# Design review: a nanobody against a Paraburkholderia DUF1488 protein

The target is a DUF1488 domain-containing protein from Paraburkholderia.

Target sequence, possibly one domain of the protein: MDITFPPSVPQYDAQCYTLVFPVCVDGKRIECGITAEALEDHFGARSVRETDLVEAFDEHRHAIEDTAVTLIRATRGAPVLLHSGVFRVYGS

Starting nanobody, numbered sequentially along the chain: QLQLVESGGGLVQAGGSLRLSCTASGSPYTMGWFRQGPGKEREFVAYIWIIVGRIYYADSVKGRFTISRDNAKNTLYLQMNSLKSEDTAVYYCAALGSDYGLELVWGKGTRVTVSS

Modelled complex:
Amino acid sequence: MDITFPPSVPQYDAQCYTLVFPVCVDGKRIECGITAEALEDHFGARSVRETDLVEAFDEHRHAIEDTAVTLIRATRGAPVLLHSGVFRVYGS
Amino acid sequence: QLQLVESGGGLVQAGGSLRLSCTASGSPYTMGWFRQGPGKEREFVAYIWIIVGRIYYADSVKGRFTISRDNAKNTLYLQMNSLKSEDTAVYYCAALGSDYGLELVWGKGTRVTVSS
Repeated sequence: MDITFPPSVPQYDAQCYTLVFPVCVDGKRIECGITAEALEDHFGARSVRETDLVEAFDEHRHAIEDTAVTLIRATRGAPVLLHSGVFRVYGS
Repeated sequence: QLQLVESGGGLVQAGGSLRLSCTASGSPYTMGWFRQGPGKEREFVAYIWIIVGRIYYADSVKGRFTISRDNAKNTLYLQMNSLKSEDTAVYYCAALGSDYGLELVWGKGTRVTVSS
């Protein structure tokens, strides 16, 4: 399974408090998400405002992507959602 | 503890329809359907991020398969229409709950056979 993250600005979905970012899995583009709560709890986001969430994401992008890779492999390439509980148990 | 029970598999003719069900015994935050065809790796079919309401389909099933939920019954459905022989597989329900972190919980699977 070949997993790469295209460089991009994550897109904020304010209705569900989730940053969405792309991943390529074996050449297919799918979506990953990380919740605002996860960014606040684990990555130092100052608030649920878009700019604060994107800044926290960018500062910790590699750690977030590493956790996403693990979940993508475990789900065999399904779209993955990184909520706060994911980081409480496995954190890396 | 999160547990998943699938039902609804069977034998169907090409072009036909079938609805799969998956009942969860807990509170998953994401849930979906995977399948494994003969001699193939398990692949995602349809997936929902329950807590945020986003739905995703594999390209091979878009327009033919529809995922839906009955919240009162804690049950996820997969409506499969315009079935093809390539859809022949064991179909698995899978879910994440907060207690399992990065580890999916899998159902036992339900077999779907599409005859030509």

Every structure and binding effect described here is a computed prediction, not a measurement.

## Step 1: Positions 29, 51 and 54

Changing the binder's tyrosine 29 to phenylalanine, isoleucine 51 to leucine and arginine 54 to threonine gives a large predicted loss against the starting design. Phe29 and Leu51 keep their predecessors' contacts. Short, neutral Thr54 gives up the salt bridges to target Asp13 and Glu31, and binder Tyr56 loses its hydrogen bond to Glu31. Leaving these acids without partners is the likeliest cost.

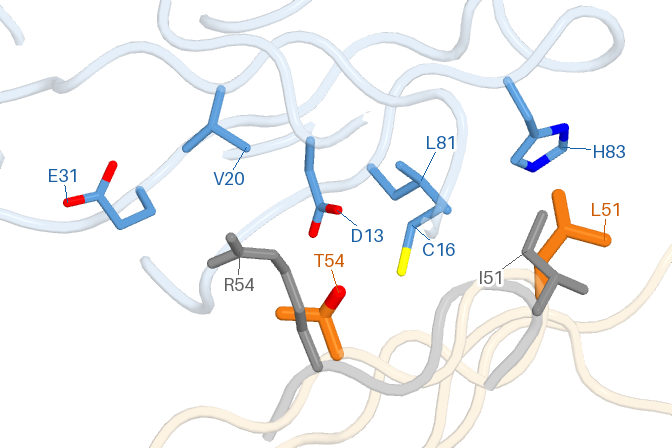
Isoleucine 51 to leucine and arginine 54 to threonine, with old side chains gray, new ones orange, and target residues including Asp13, Glu31 and Leu81 blue. In every panel, a dashed line is a polar contact in that particular model; a bond that most other predictions lack is treated as absent in the text.

## Step 2: Positions 49, 54 and 104

With tryptophan 49 to methionine, arginine 54 to tyrosine and leucine 104 to glutamine, the binder ranks far worse. It cannot be placed reliably, so only the old contacts offer clues. Binder Trp49 covers target residues 31 to 33 and 79 to 81, and hydrogen-bonds to the Pro79 backbone. Methionine has neither the broad ring nor the donor, and the charge at binder position 54 disappears too.

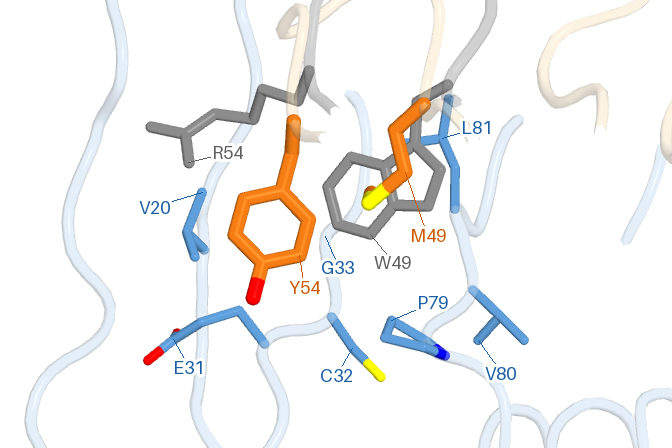
Tryptophan 49 to methionine and arginine 54 to tyrosine, beside target Glu31, Pro79 and Leu81.

## Step 3: Positions 29, 98 and 104

Tyrosine 29 to arginine, serine 98 to phenylalanine and leucine 104 to asparagine together make the nanobody far less likely to bind, by the model. The original residues lie against target His83, Val89 and Thr75 respectively, Ser98 only lightly. No dependable complex emerges for the variant, so the loss cannot be assigned to any one change.

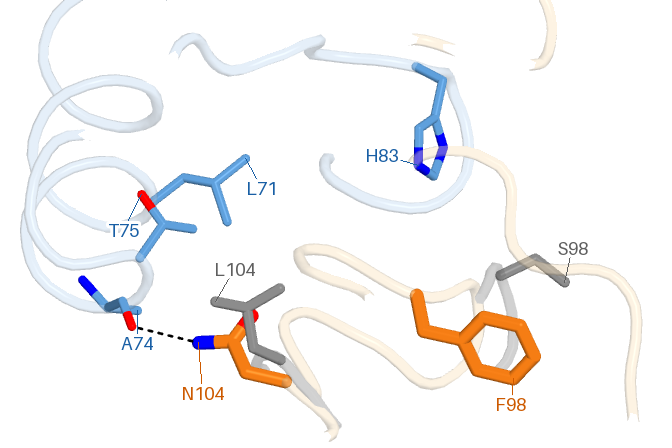
Leucine 104 to asparagine and serine 98 to phenylalanine, with target Leu71, Ala74, Thr75 and His83.

## Step 4: Positions 30, 56 and 104

The combination of threonine 30 to valine, tyrosine 56 to threonine and leucine 104 to tyrosine is predicted to be very harmful. It removes the ring that rests on target Glu31 and Pro79, takes away a hydroxyl near Leu81 and adds bulk near Thr75. Any of these could matter, but the variant's position is too uncertain to tell.

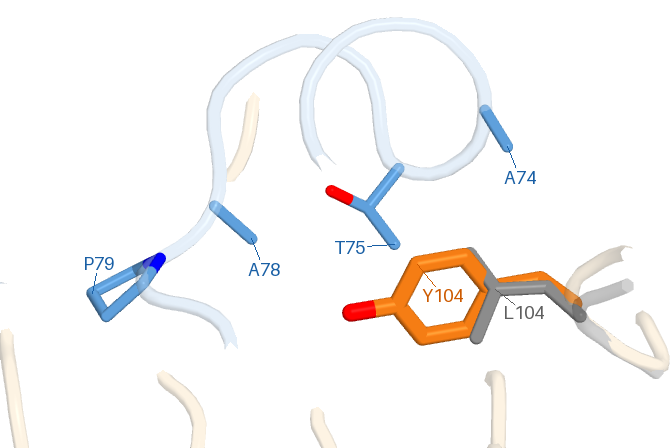
Leucine 104 to tyrosine near target Ala74 and Thr75, with the variant overlaid on the earlier design's pose.

## Step 5: Positions 56, 96 and 98

Changing tyrosine 56 to histidine, leucine 96 to tyrosine and serine 98 to aspartate gives a predicted gain, and this design becomes the current lead. Binder His56 keeps the hydrogen bond to target Glu31 and the contact with Pro79. Tyr96 still meets target Leu71, but also reaches Thr75 and hydrogen-bonds to the Leu81 backbone. Binder Asp98 has no stable partner. Tyrosine's longer reach and polar tip plausibly explain the gain, although that change is not tested alone.

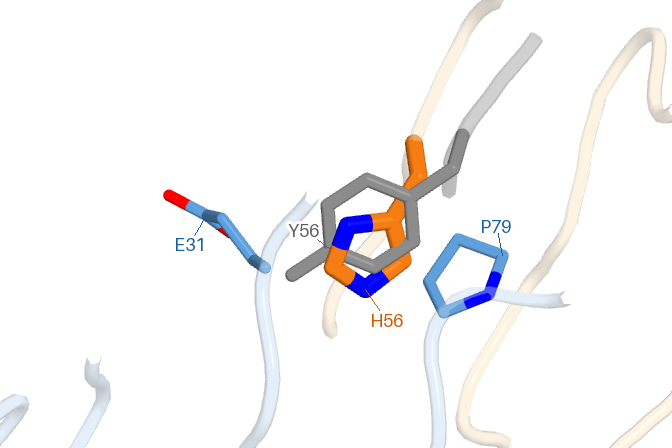
Tyrosine 56 to histidine, beside target Glu31 and Pro79.

## Step 6: Positions 29 and 54

After tyrosine 29 to leucine and arginine 54 to tyrosine, the design ranks worse than the current lead. Leu29 still touches target His83. Tyr54 stays against target Val20 and hydrogen-bonds to Glu31, but the salt bridges are gone. A neutral hydroxyl appears to be an incomplete substitute for a positive charge at this acidic patch.

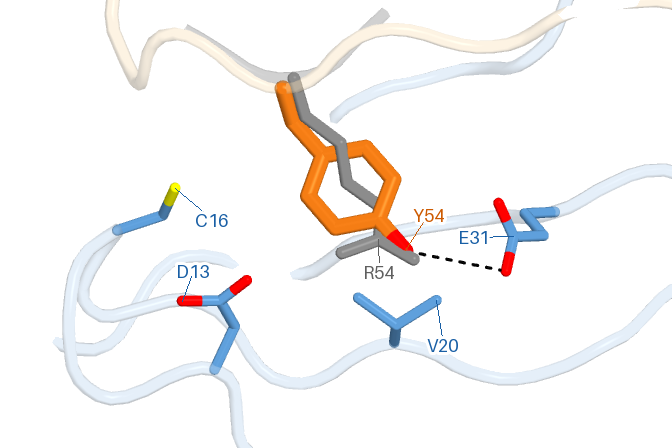
Arginine 54 to tyrosine, among target Asp13, Cys16, Val20 and Glu31.

## Step 7: Positions 49 and 52

Tryptophan 49 to phenylalanine, paired with valine 52 to glycine, brings a large predicted loss. The model finds no convincing arrangement. Phenylalanine is aromatic but cannot donate tryptophan's hydrogen bond to target Pro79, while glycine removes the side chain that meets target Cys16 and Leu81. Both may contribute.

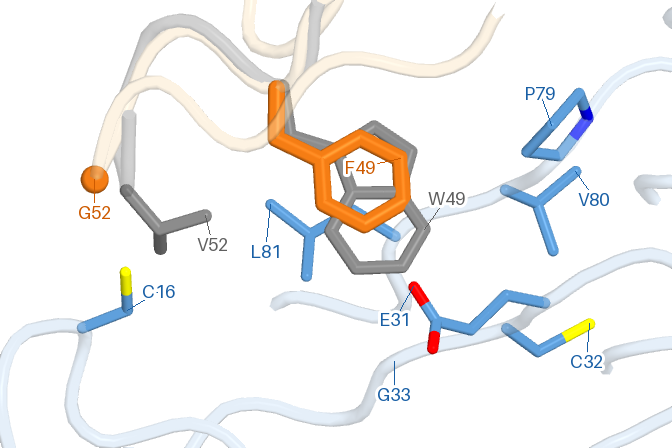
Tryptophan 49 to phenylalanine and valine 52 to glycine, with target Cys16, Pro79 and Leu81.

## Step 8: Positions 52 and 96

The variant carrying valine 52 to tyrosine and tyrosine 96 to serine ranks far worse. Tyr52 keeps target Cys16 but loses Leu81, and binder Ile51 comes away from target Leu81 and His83, perhaps displaced by its larger neighbour. Ser96 only grazes target His83, giving up the packing against Leu71 and Thr75 and the hydrogen bond to the Leu81 backbone.

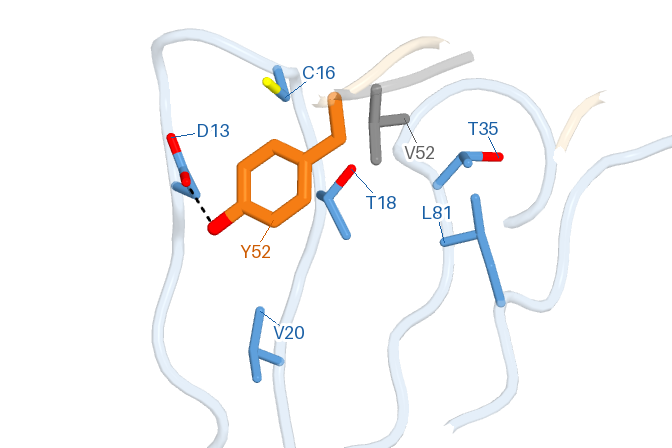
Valine 52 to tyrosine, near target Cys16, Thr18 and Leu81.

## Step 9: Positions 28, 56 and 100

Together, proline 28 to alanine, histidine 56 to tyrosine and tyrosine 100 to glycine are predicted to be very harmful. Their direct contacts do not explain this: binder positions 28 and 100 have no lasting partners, and Tyr56 makes the same contacts as His56. Binder Tyr96 does lose its hydrogen bond to target Leu81, possibly because removing proline and adding glycine loosens the loops.

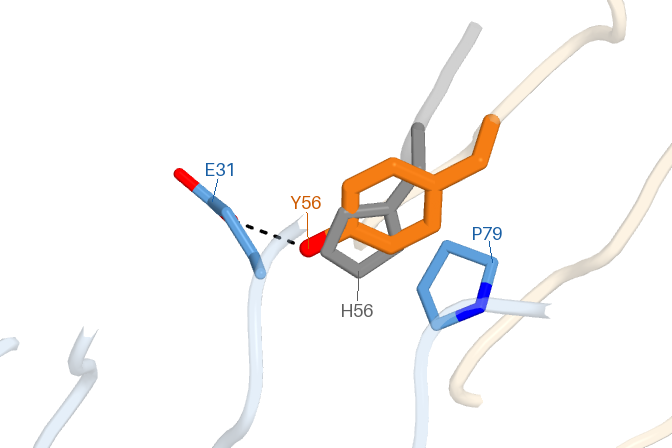
Histidine 56 to tyrosine, beside target Glu31 and Pro79.

## Step 10: Positions 49, 51 and 52

With tryptophan 49 to tyrosine, isoleucine 51 to threonine and valine 52 to isoleucine, binding is far less likely, by the model. All three original side chains touch target Leu81, and the variant has no trustworthy placement. The changes preserve aromatic or branched character, which suggests that this patch needs a closer fit than chemical resemblance provides.

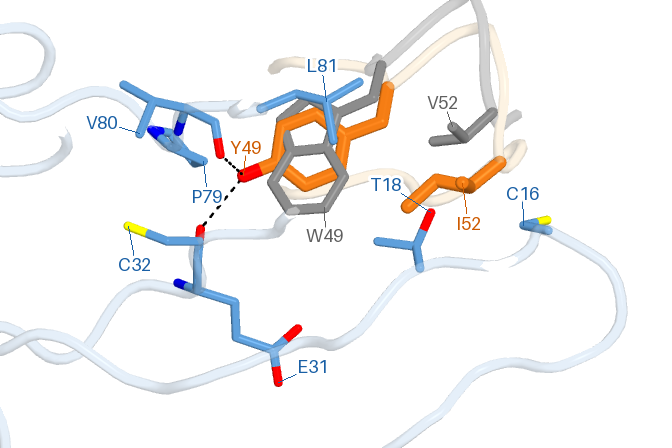
Tryptophan 49 to tyrosine and valine 52 to isoleucine, with target Cys16, Pro79 and Leu81.

## Step 11: Positions 29, 54 and 101

Changing tyrosine 29 to arginine, arginine 54 to phenylalanine and glycine 101 to arginine produces a large predicted loss. The geometry of the complex is uncertain, but phenylalanine cannot form salt bridges with target Asp13 and Glu31. Positive charge elsewhere on the binder does not appear to compensate and may carry its own cost.

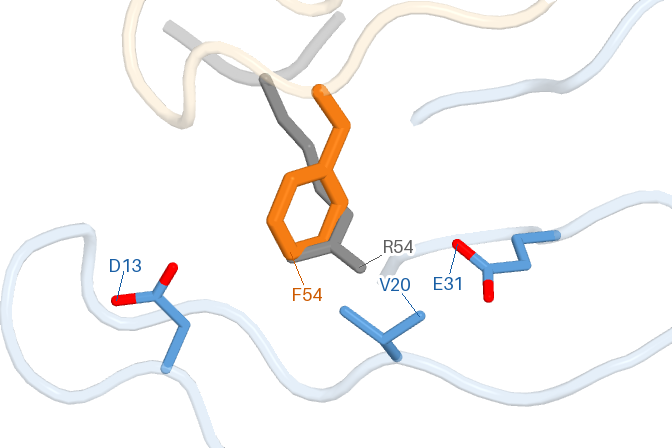
Arginine 54 to phenylalanine, near target Asp13, Val20 and Glu31.

## Step 12: Positions 56 and 104

Histidine 56 to phenylalanine with leucine 104 to histidine is predicted to be harmless, ranking about level with the current lead, which stays. Phe56 rests against target Glu31 and Pro79 without the former hydrogen bond. His104 keeps contact with target Thr75 and adds hydrogen bonds to the Ala74 and Thr75 backbones. The two effects may cancel, or both may be small.

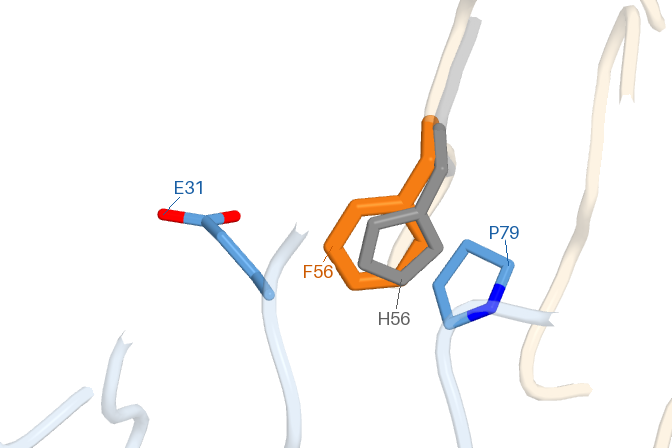
Histidine 56 to phenylalanine, beside target Glu31 and Pro79.

## Step 13: Positions 29 and 49

With tyrosine 29 to asparagine and tryptophan 49 to asparagine, the design ranks far worse. It settles into no reliable orientation. Asparagine can donate a hydrogen bond, but is probably too small to span the target surface from Cys32 to Leu81 as tryptophan does. The effect of the change beside target His83 cannot be separated.

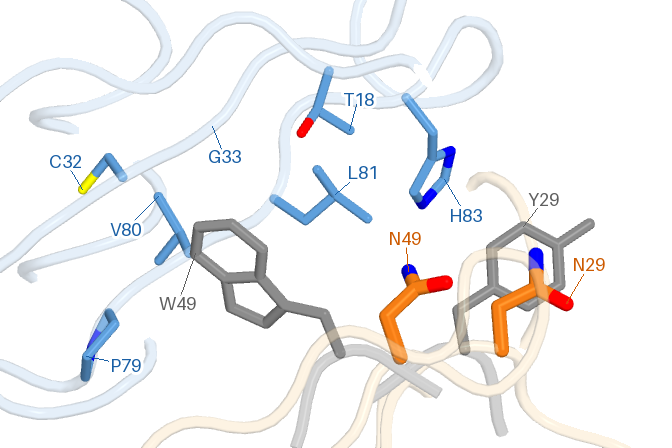
Tryptophan 49 to asparagine and tyrosine 29 to asparagine, with target Cys32, Pro79, Leu81 and His83.

## Step 14: Positions 54 and 56

Arginine 54 to asparagine and histidine 56 to leucine add up to a large predicted loss. Asn54 hydrogen-bonds to target Asp13 and Thr18 in place of the salt bridges. Leu56 touches target Glu31 but loses the hydrogen bond to it and the contact with Pro79. Neither position now offers Glu31 a polar partner, a likely penalty, and binder Val52 also leaves target Cys16.

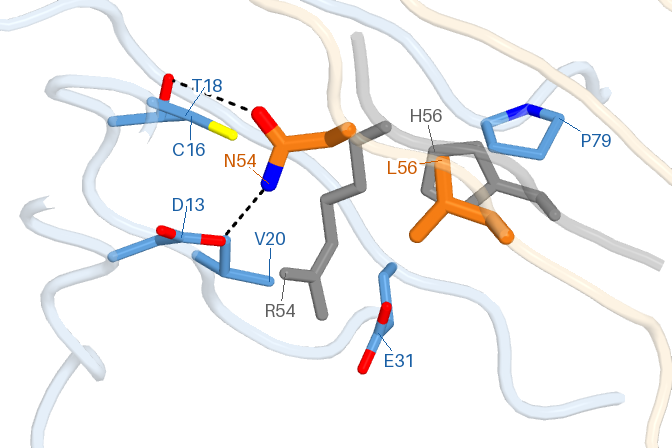
Arginine 54 to asparagine and histidine 56 to leucine, among target Asp13, Thr18, Glu31 and Pro79.

## Step 15: Positions 29 and 104

Tyrosine 29 to threonine and leucine 104 to asparagine make the nanobody more likely to bind, by the model, and both enter the current lead. Thr29 retains contact with target His83. Asn104 stays against target Thr75, hydrogen-bonds to its backbone, and forms a main-chain hydrogen bond with the Ala74 backbone. Elsewhere, binder Asp98 gains a salt bridge to target Arg88.

A polar residue may suit the exposed backbone at this helix end. Asn104 also appears in step 3, so the loss there probably owes more to the accompanying changes.

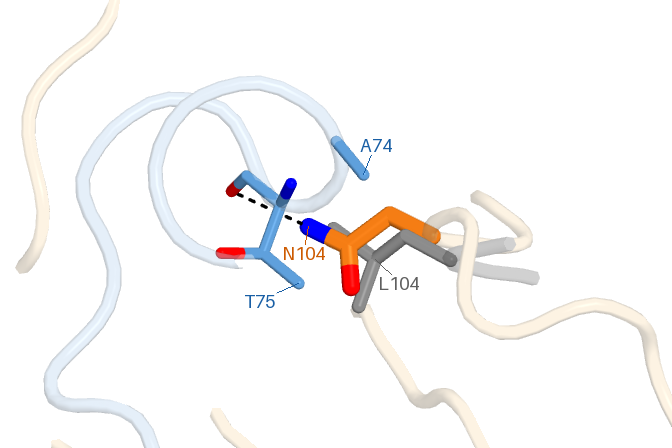
Leucine 104 to asparagine, beside target Ala74 and Thr75.

## Step 16: Positions 29, 54 and 56

After threonine 29 to tyrosine, arginine 54 to lysine and histidine 56 to tyrosine, the design ranks far worse. Lys54 pairs with target Asp13 but not Glu31, which also loses its hydrogen bond from binder position 56. The salt bridge to target Arg88 and the backbone bond to Ala74 disappear as well. Charge alone may be insufficient, since arginine's broad, forked tip bridges two acids more readily than lysine's amine.

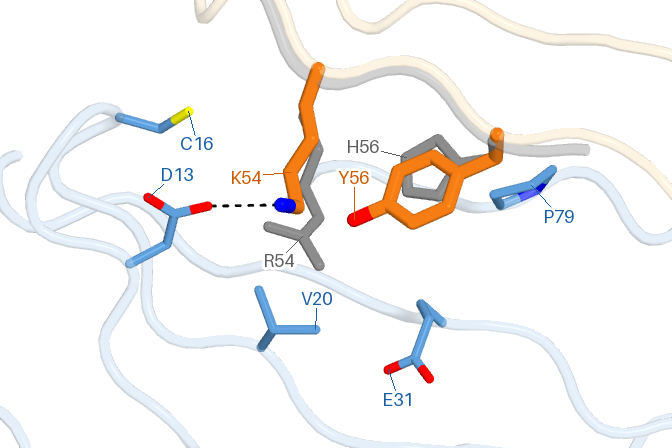
Arginine 54 to lysine and histidine 56 to tyrosine, with target Asp13, Glu31 and Pro79.

## Step 17: Positions 29, 98 and 103

The combination of threonine 29 to histidine, aspartate 98 to alanine and glutamate 103 to aspartate is predicted to be helpful and is carried into the current lead. His29 turns a simple contact with target His83 into a hydrogen bond. Ala98 gives up target Gly85 and the Arg88 salt bridge, while Asp103 only brushes target Ala74 and Tyr90. The new hydrogen bond is a plausible but unisolated source of the gain, and the Arg88 bridge seems dispensable.

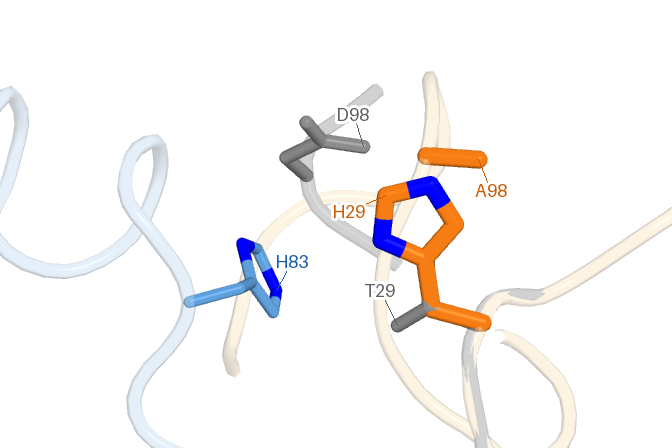
Aspartate 98 to alanine and threonine 29 to histidine, with target His83 and the old binder overlaid on the new pose.

## Step 18: Positions 51, 52 and 53

Changing isoleucine 51 to asparagine, valine 52 to methionine and glycine 53 to valine gives a large predicted loss. Asn51 no longer holds target Leu81 or His83, and Met52 keeps target Cys16 but trades Leu81 for Thr18. Binder Val53 finds no lasting partner, and Phe34 loses target Gly77 and Ala78. Reduced hydrophobic cover over target Leu81 is a likely cause, as in step 8.

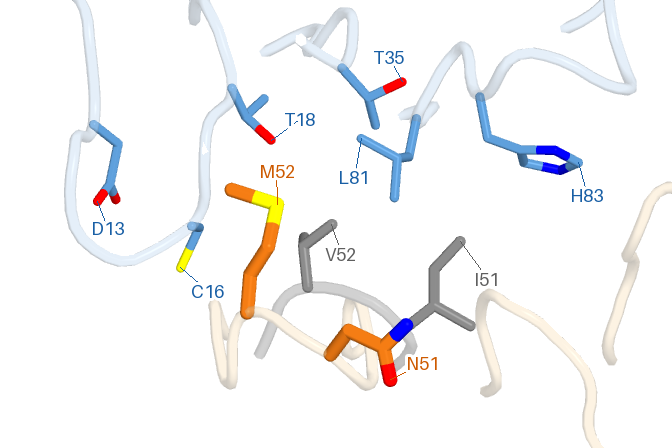
Valine 52 to methionine and isoleucine 51 to asparagine, near target Cys16, Thr18, Leu81 and His83.

## The resulting design

The best design comes from step 17 and ranks far better than the start, with a confidently predicted interface. It differs from the starting nanobody at His29, His56, Tyr96, Ala98, Asp103 and Asn104.

Final sequence: QLQLVESGGGLVQAGGSLRLSCTASGSPHTMGWFRQGPGKEREFVAYIWIIVGRIHYADSVKGRFTISRDNAKNTLYLQMNSLKSEDTAVYYCAAYGADYGLDNVWGKGTRVTVSS

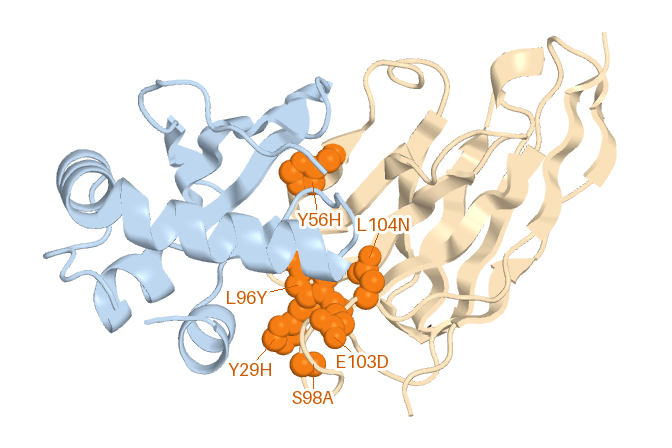
The whole final complex, with the target pale blue, the binder pale orange and side chains that differ from the start as orange spheres.

## What this target wants from a binder

The predictions favor a hydrophobic centre around target Pro79 and Leu81. Binder Trp49 supplies a broad ring and a hydrogen bond to the backbone, while Ile51 and Val52 add compact, branched side chains. Next to this centre, they favor Arg54 bridging target Asp13 and Glu31, supported by a ring at binder position 56, where histidine also hydrogen-bonds to Glu31.

Around these anchors, the better-ranked designs add hydrogen bonds: binder Tyr96 to the target Leu81 backbone, Asn104 to the target backbone at Ala74 and Thr75, and His29 to target His83. Binder positions 98 and 103 contribute little direct contact in the final model.

The predictions argue against replacing binder Trp49, even with another aromatic, or Arg54, even with lysine. They also disfavor variants that pull positions 51 and 52 away from target Leu81, shrink position 96 to serine or put arginine at 29. Every step combines changes, so these preferences are inferred from groups of changes and none is established for a single residue.